# Editing a minibinder against ornithine decarboxylase antizyme

The target is ornithine decarboxylase antizyme from *Pristionchus pacificus*.

Target sequence: MSSSIVLSNNNSNSNSMSMIGQSPPCCSDVPNTPASEEMTRMVKNVVASWEWVPLGKDKVGIIIPADQDHRQVHKSRFVDLLEFCDETMKVKEVIAVFGRADLTVAAGFPRTLRYVGFRVVAPENFPPTLDATTHFAMTYVV

Starting binder: QEEEEESEADIFWSLLASKGDKREAKAISKKLGLSKKATKFFRLLFLKGAEAVKKLSKKSKATRKYRRSVLKNIFEKLSQ

Computed backbone of the complex, before any changes:
Amino acid sequence: MSSSIVLSNNNSNSNSMSMIGQSPPCCSDVPNTPASEEMTRMVKNVVASWEWVPLGKDKVGIIIPADQDHRQVHKSRFVDLLEFCDETMKVKEVIAVFGRADLTVAAGFPRTLRYVGFRVVAPENFPPTLDATTHFAMTYVV
Amino acid sequence: QEEEEESEADIFWSLLASKGDKREAKAISKKLGLSKKATKFFRLLFLKGAEAVKKLSKKSKATRKYRRSVLKNIFEKLSQ
């Protein structure tokens, strides 16, 4: 289960596109708790294509397309998601995760995140389940 | 060893990782038309990050609500 990098493959959105989330299907190790279900709903309410994964006991990752158009992001809902992560999920960090292959150089959502207090995660500081050779990450301390 | 040319994406992320400066913060605040209070929060967020802002703010419910509302405002203005 946790052998999958970057993707949860066993939450309620098992129709995920990426094979990255298709670990030994054991494990639906995102439990069907009310908080986990609400987290999925809140992520999808920001941008329907976004996914989330746990990244350890006090971190969550939000999987964001590298070419995300910042104008399509529901910003008020994203702030509400950050608050939910702090107040209900009790995480300390929310990590925005982007694939390296599709990242554009134009200013966009990563630049917006930098301006509002996200910070780039250096490769040596990646959570163990994220692969820094294929991804970029930014963290927000909630 | 890897002689791979540094991609434009890697260059972009390196720039994002760099420390912001006060001139950049001032220019962005002016471009966004932020109020005086929002400018203070933006500068702290931009120059020092969310953790530093959290450590400097009182942990009251009112302070968290204010911070949340300023963050929403900054986010919305950055999109436009």

All structures and binding effects described here are computed, not measured.

## Trial 1: I28K

I28K makes the binder far less likely to bind, by the model. I28, in the binder's second helix, packs against the target's Y115, and with lysine there, no reliable complex emerges. A charged side chain is probably a poor partner for that aromatic ring.

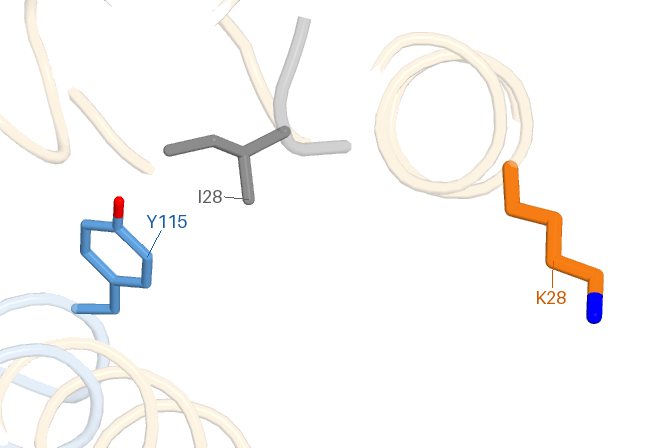
I28K beside target Y115, overlaid on the earlier pose, with the old side chain gray, the new one orange and target residues blue. Here and below, any dashes link polar atoms that lie close in one sampled model; the description keeps to bonds found in a majority of the models.

## Trial 2: E8D/W13Y

With E8D/W13Y, predicted binding is essentially unchanged, and the starting design remains the running best. In the binder's first helix, position 8 only grazes the target either way. W13 lies against the target's F98, L103, P110, V120, F136 and M138, whereas the smaller tyrosine keeps just V120 and F136. New contacts may compensate: binder L16 reaches target F136, and binder R64 pairs with target D86.

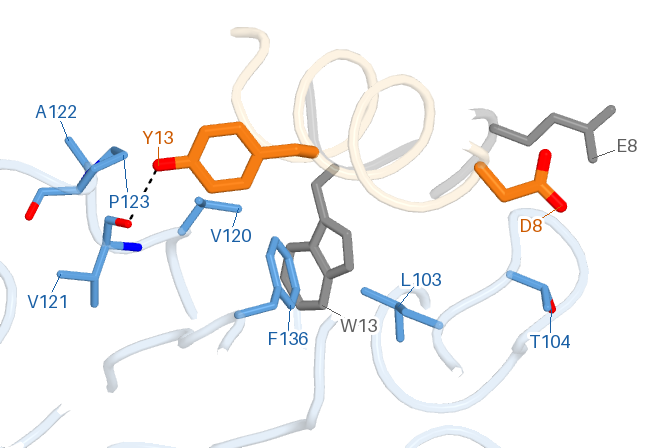
E8D/W13Y with target L103, T104, V120 and F136.

## Trial 3: F42E

The calculation strongly disfavors F42E. F42, in the binder's third helix, is another partner of target Y115, and the glutamate variant has no dependable placement. Trading a ring for a carboxylate likely spoils the nonpolar surface around that tyrosine.

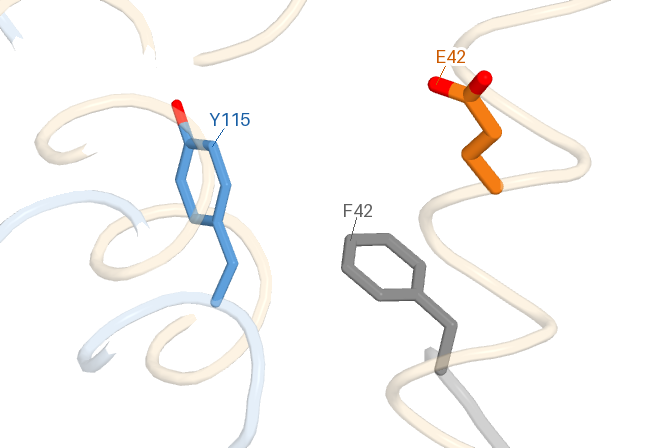
F42E near target Y115, overlaid on the earlier pose.

## Trial 4: K72I

K72I is expected to enhance affinity, and it becomes part of the running best. In the binder's fifth helix, K72 rests on the target's S76 and V79 and forms a salt bridge with D80. Isoleucine keeps the packing and gives up the bridge. A branched nonpolar side chain may suit V79 better, and in the new design binder R68 pairs with target D80, so that charge still has a partner.

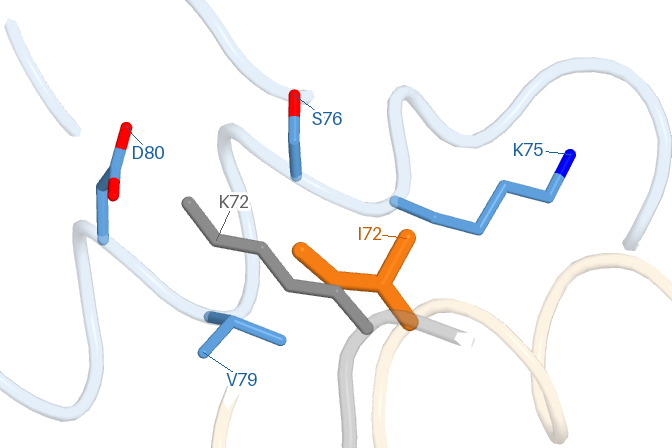
K72I with target K75, S76, V79 and D80.

## Trial 5: F46M/L78M

Predicted binding is weaker with F46M/L78M. In the binder's third helix, F46 packs on target R114 and Y115 and makes backbone hydrogen bonds to R114 and R119; methionine retains only the Y115 contact. In the fifth helix, M78 still touches target T112 and Y115 and adds R111, but lacks the backbone hydrogen bond L78 makes to H70. The backbone link from binder A50 to target G117 also disappears. These lost bonds may outweigh the new contacts, though neither edit can be blamed alone.

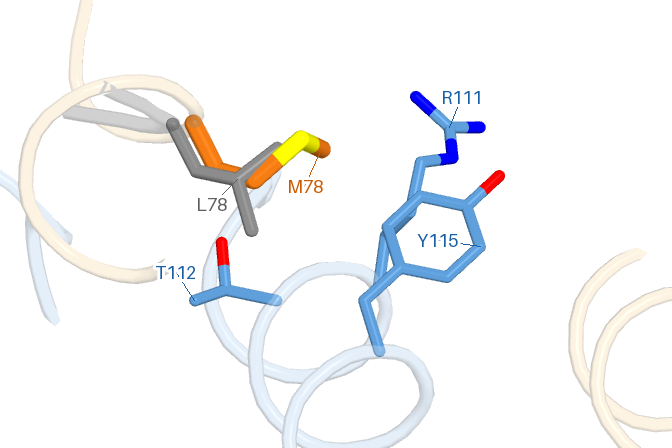
L78M with target R111, T112 and Y115.

## Trial 6: F46Q/K54I

F46Q/K54I sharply weakens the modelled interaction, leaving no trustworthy pose. Glutamine removes the ring that lies on target R114 and Y115. Isoleucine, in the binder's fourth helix, removes the amine with which K54 can hydrogen-bond to the backbone of target V142. Either loss could matter.

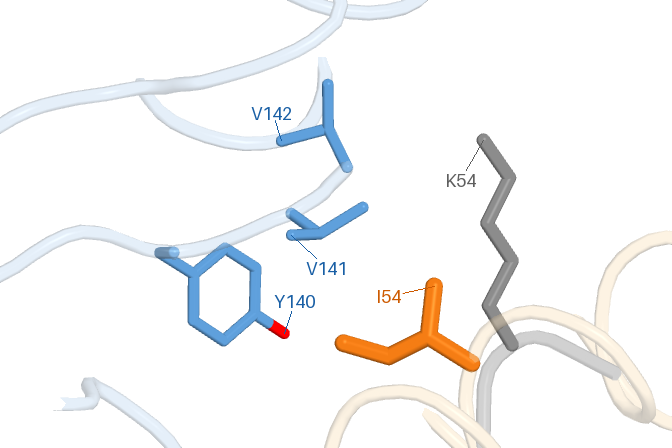
K54I with target Y140, V141 and V142.

## Trial 7: F12I/F42L

F12I/F42L is expected to reduce affinity greatly. Binder F12, in the first helix, covers target V105 and P110, while F42 meets Y115. Both replacements are hydrophobic, yet the variant cannot be placed with confidence. At least one of these sites may need the size or flat face of a ring.

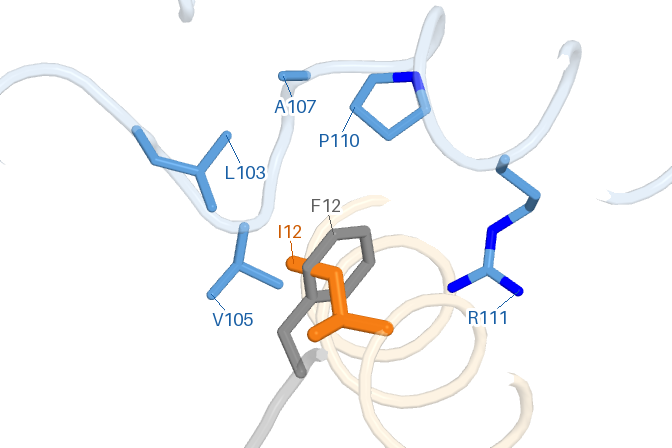
F12I near target L103, V105 and P110, overlaid on the earlier pose.

## Trial 8: I28K

I28K, now alongside K72I, is again heavily disfavored by the calculation. As before, replacing the isoleucine that touches target Y115 leaves no credible complex, so the gain in the fifth helix does not rescue it.

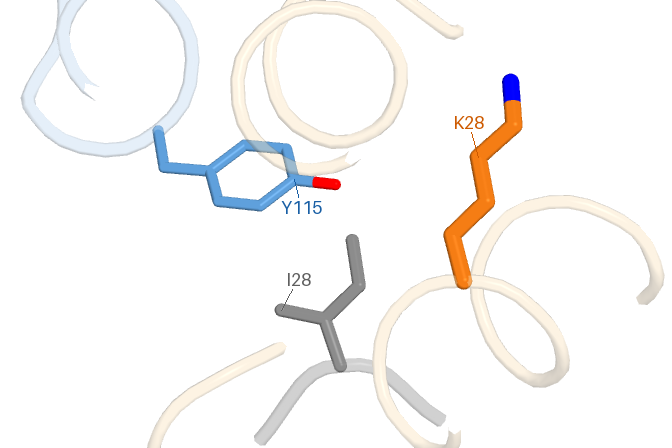
I28K next to target Y115, overlaid on the earlier pose.

## Trial 9: L47Q/R64N

For L47Q/R64N, predicted binding is much weaker, and the binder's position becomes uncertain. R64, in the binder's fifth helix, forms a salt bridge with target E87 that neutral asparagine cannot reproduce. L47, in the third helix, bonds to target R119 through its backbone, which glutamine could also do, so any harm from that edit may be indirect.

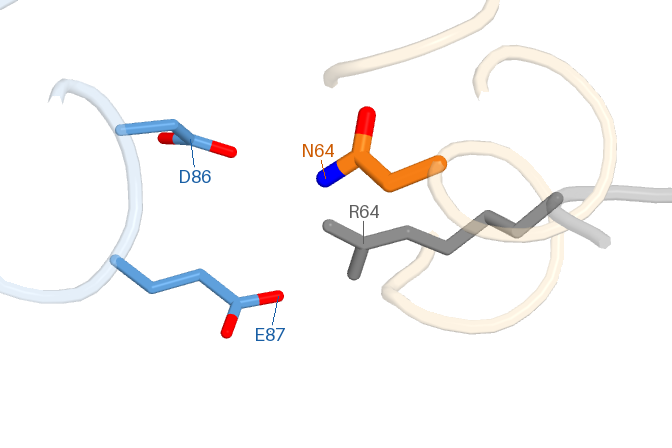
R64N with target D86 and E87.

## Trial 10: D10L/L71I

The model finds D10L/L71I far less likely to bind and offers no convincing pose. Leucine cannot keep the salt bridge between D10, in the binder's first helix, and target R100. In the fifth helix, L71 packs on target V79 and V116, where isoleucine's earlier branch might fit poorly. The two effects cannot be separated.

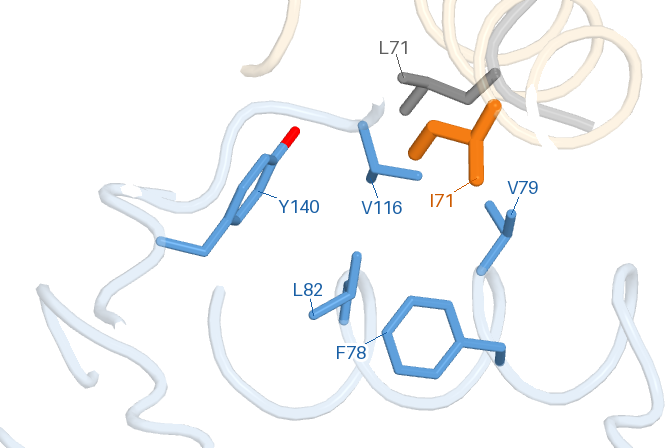
L71I with target F78, V79 and V116.

## Trial 11: G49Q

G49Q brings a large drop in expected affinity, with no clear binding arrangement. G49 sits in the loop between the binder's third and fourth helices and only brushes target G117 and R119. Such light contact does not explain the result, but the turn may need a backbone shape, or a lack of bulk, that glycine provides.

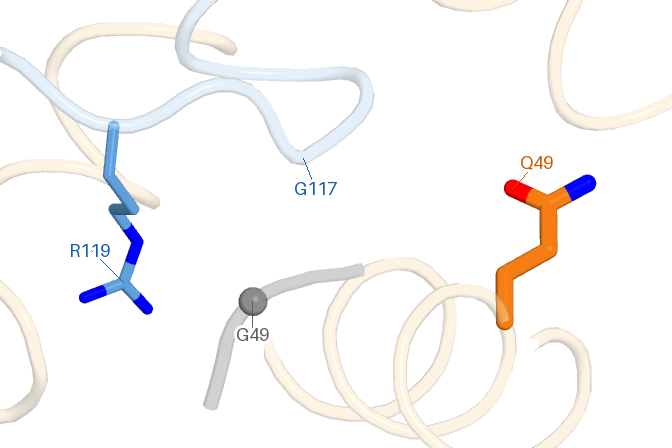
G49Q near target G117 and R119, overlaid on the earlier pose.

## Trial 12: R68S

The modelled interaction gets weaker with R68S. From the binder's fifth helix, R68 forms salt bridges with target D80 and E83, while serine manages only a hydrogen bond to E83. This acidic patch appears to prefer a positive partner. Farther away, binder D10 loses target R100 and binder W13 loses target F98 and P110, which may also contribute.

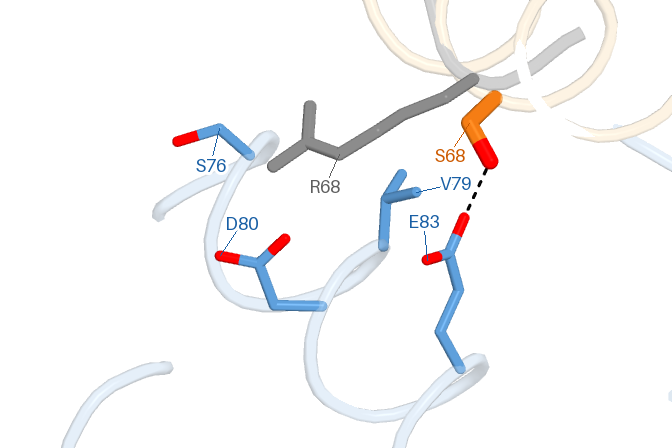
R68S with target V79, D80 and E83.

## Trial 13: I74F

I74F is strongly disfavored by the calculation. I74, in the binder's fifth helix, touches target V116, and the phenylalanine variant finds no reliable fit. The larger ring may crowd the interface or the binder's own helices.

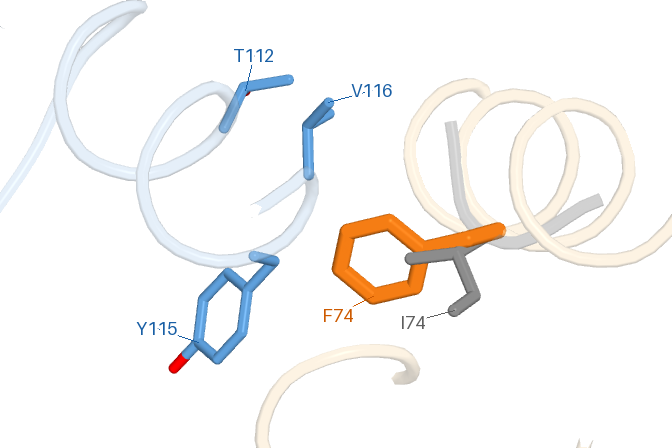
I74F with target T112, Y115 and V116.

## Trial 14: D10L/A17M

Predicted binding falls steeply with D10L/A17M, and the complex is poorly defined. Both edits lie in the binder's first helix: one again removes the charge that pairs with target R100, and the other puts a long side chain where alanine meets target V120. Two large losses now share D10L, which casts suspicion on it, although it is never tested alone.

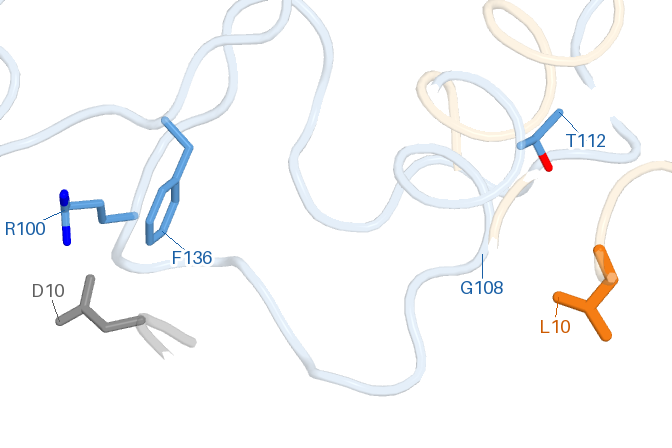
D10L near target R100 and F136, overlaid on the earlier pose.

## Trial 15: K19Y/I28V

K19Y/I28V is less likely to bind, by the model. K19, in the loop after the binder's first helix, makes a backbone hydrogen bond to target R114, which tyrosine hardly contacts. V28 still packs on target Y115. Binder E24 gains a salt bridge with R114, but the backbone bonds from binder F46 to R114 and from binder A50 to target G117 are lost. As in trial 5, the new bridge does not seem to offset missing backbone bonds.

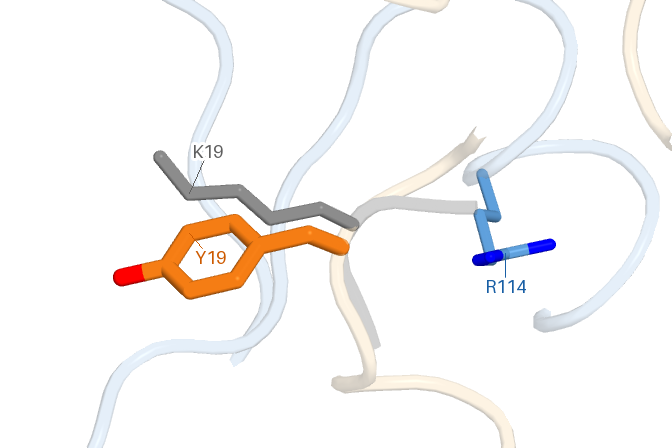
K19Y with target R114.

## Trial 16: E8D/L45E

E8D/L45E is expected to reduce affinity severely, and no dependable pose remains. Binder E8 scarcely meets target V105, whereas L45, in the third helix, packs on target V116 and G117. Since E8D was part of a neutral pair in trial 2, the likelier cause is glutamate's charge against this nonpolar spot.

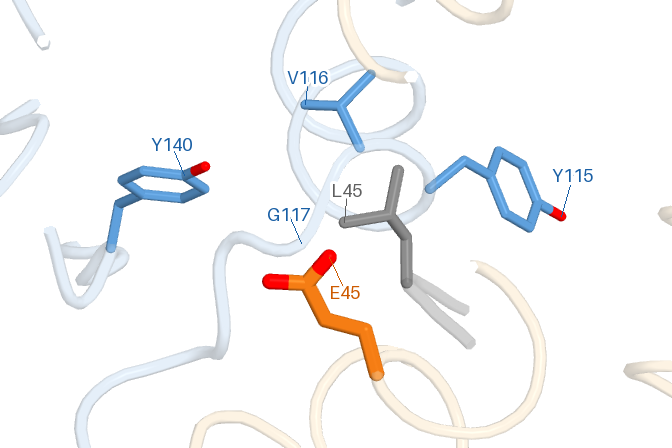
L45E with target Y115, V116, G117 and Y140.

## Trial 17: R68H

The calculation disfavors R68H. Histidine packs on target V79 but makes neither of arginine's salt bridges to D80 and E83. It is shorter and mostly uncharged, so this result, like that for serine, suggests a need for reach and positive charge.

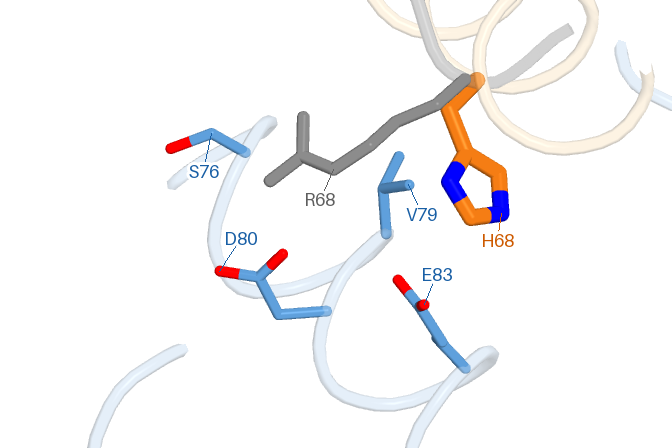
R68H with target V79, D80 and E83.

## Trial 18: L78Q

With L78Q, the modelled interaction gets much weaker and the docking is uncertain. Binder L78 lies against target T112 and Y115, with a backbone hydrogen bond to H70. Glutamine's polar amide is probably a poor substitute on that surface.

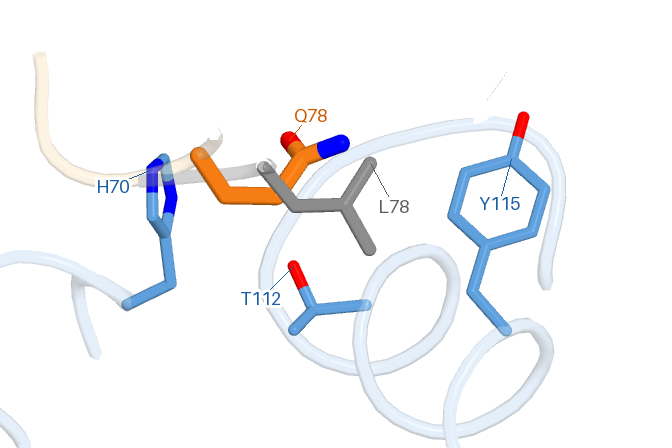
L78Q with target H70, T112 and Y115.

## Trial 19: F46Y/F75M

Predicted binding is much stronger with F46Y/F75M, and both edits join the running best. Binder Y46 keeps the packing on target R114 and Y115 and the backbone bond to R114, though not the one to R119. Unlike methionine and glutamine, it preserves an aromatic ring here. In the binder's fifth helix, M75 keeps phenylalanine's contacts with target K75, F78 and T112 but drops V79 and V116, while binder I72 newly reaches target K75. Flexible methionine may let the helix settle better, but the contacts do not clearly explain so large a gain, and neither edit can take sole credit.

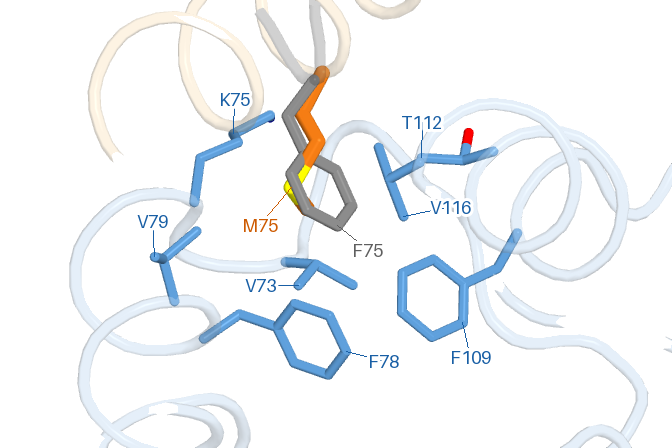
F75M with target K75, F78, V79, T112 and V116.

## The best design

The overall best carries F46Y/K72I/F75M. It has a confidently modelled interface and is predicted to bind far better than the starting design.

Final binder: QEEEEESEADIFWSLLASKGDKREAKAISKKLGLSKKATKFFRLLYLKGAEAVKKLSKKSKATRKYRRSVLINIMEKLSQ

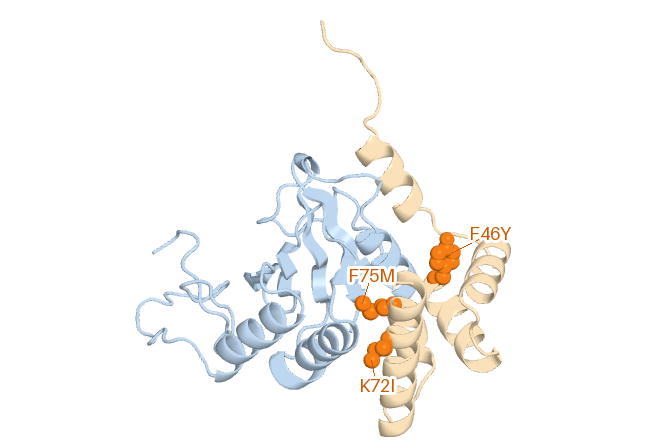
The final complex, with the target pale blue, the binder pale orange and the changed side chains as orange spheres.

## What this target wants

The predictions favor a nonpolar cover over the target's T112, Y115 and V116, supplied by binder I28, F42, L45, L71, I74 and L78, with an aromatic residue at 46 against target R114 and Y115. They prefer isoleucine to lysine at binder position 72, and favor methionine at 75 in combination with Y46. Binder F12 and W13 cover a second hydrophobic patch around target L103, P110 and F136, although tyrosine at 13 is tolerated alongside E8D.

Among polar contacts, the calculations favor binder R68 facing target D80 and, less certainly, binder D10 and R64 facing target R100 and E87. They also appear to reward backbone hydrogen bonds to target R114 and G117.

By the model, the changes to avoid are charged or polar side chains at binder positions 28, 42, 45 and 78, extra bulk at G49 or I74, and loss of the arginine at 68.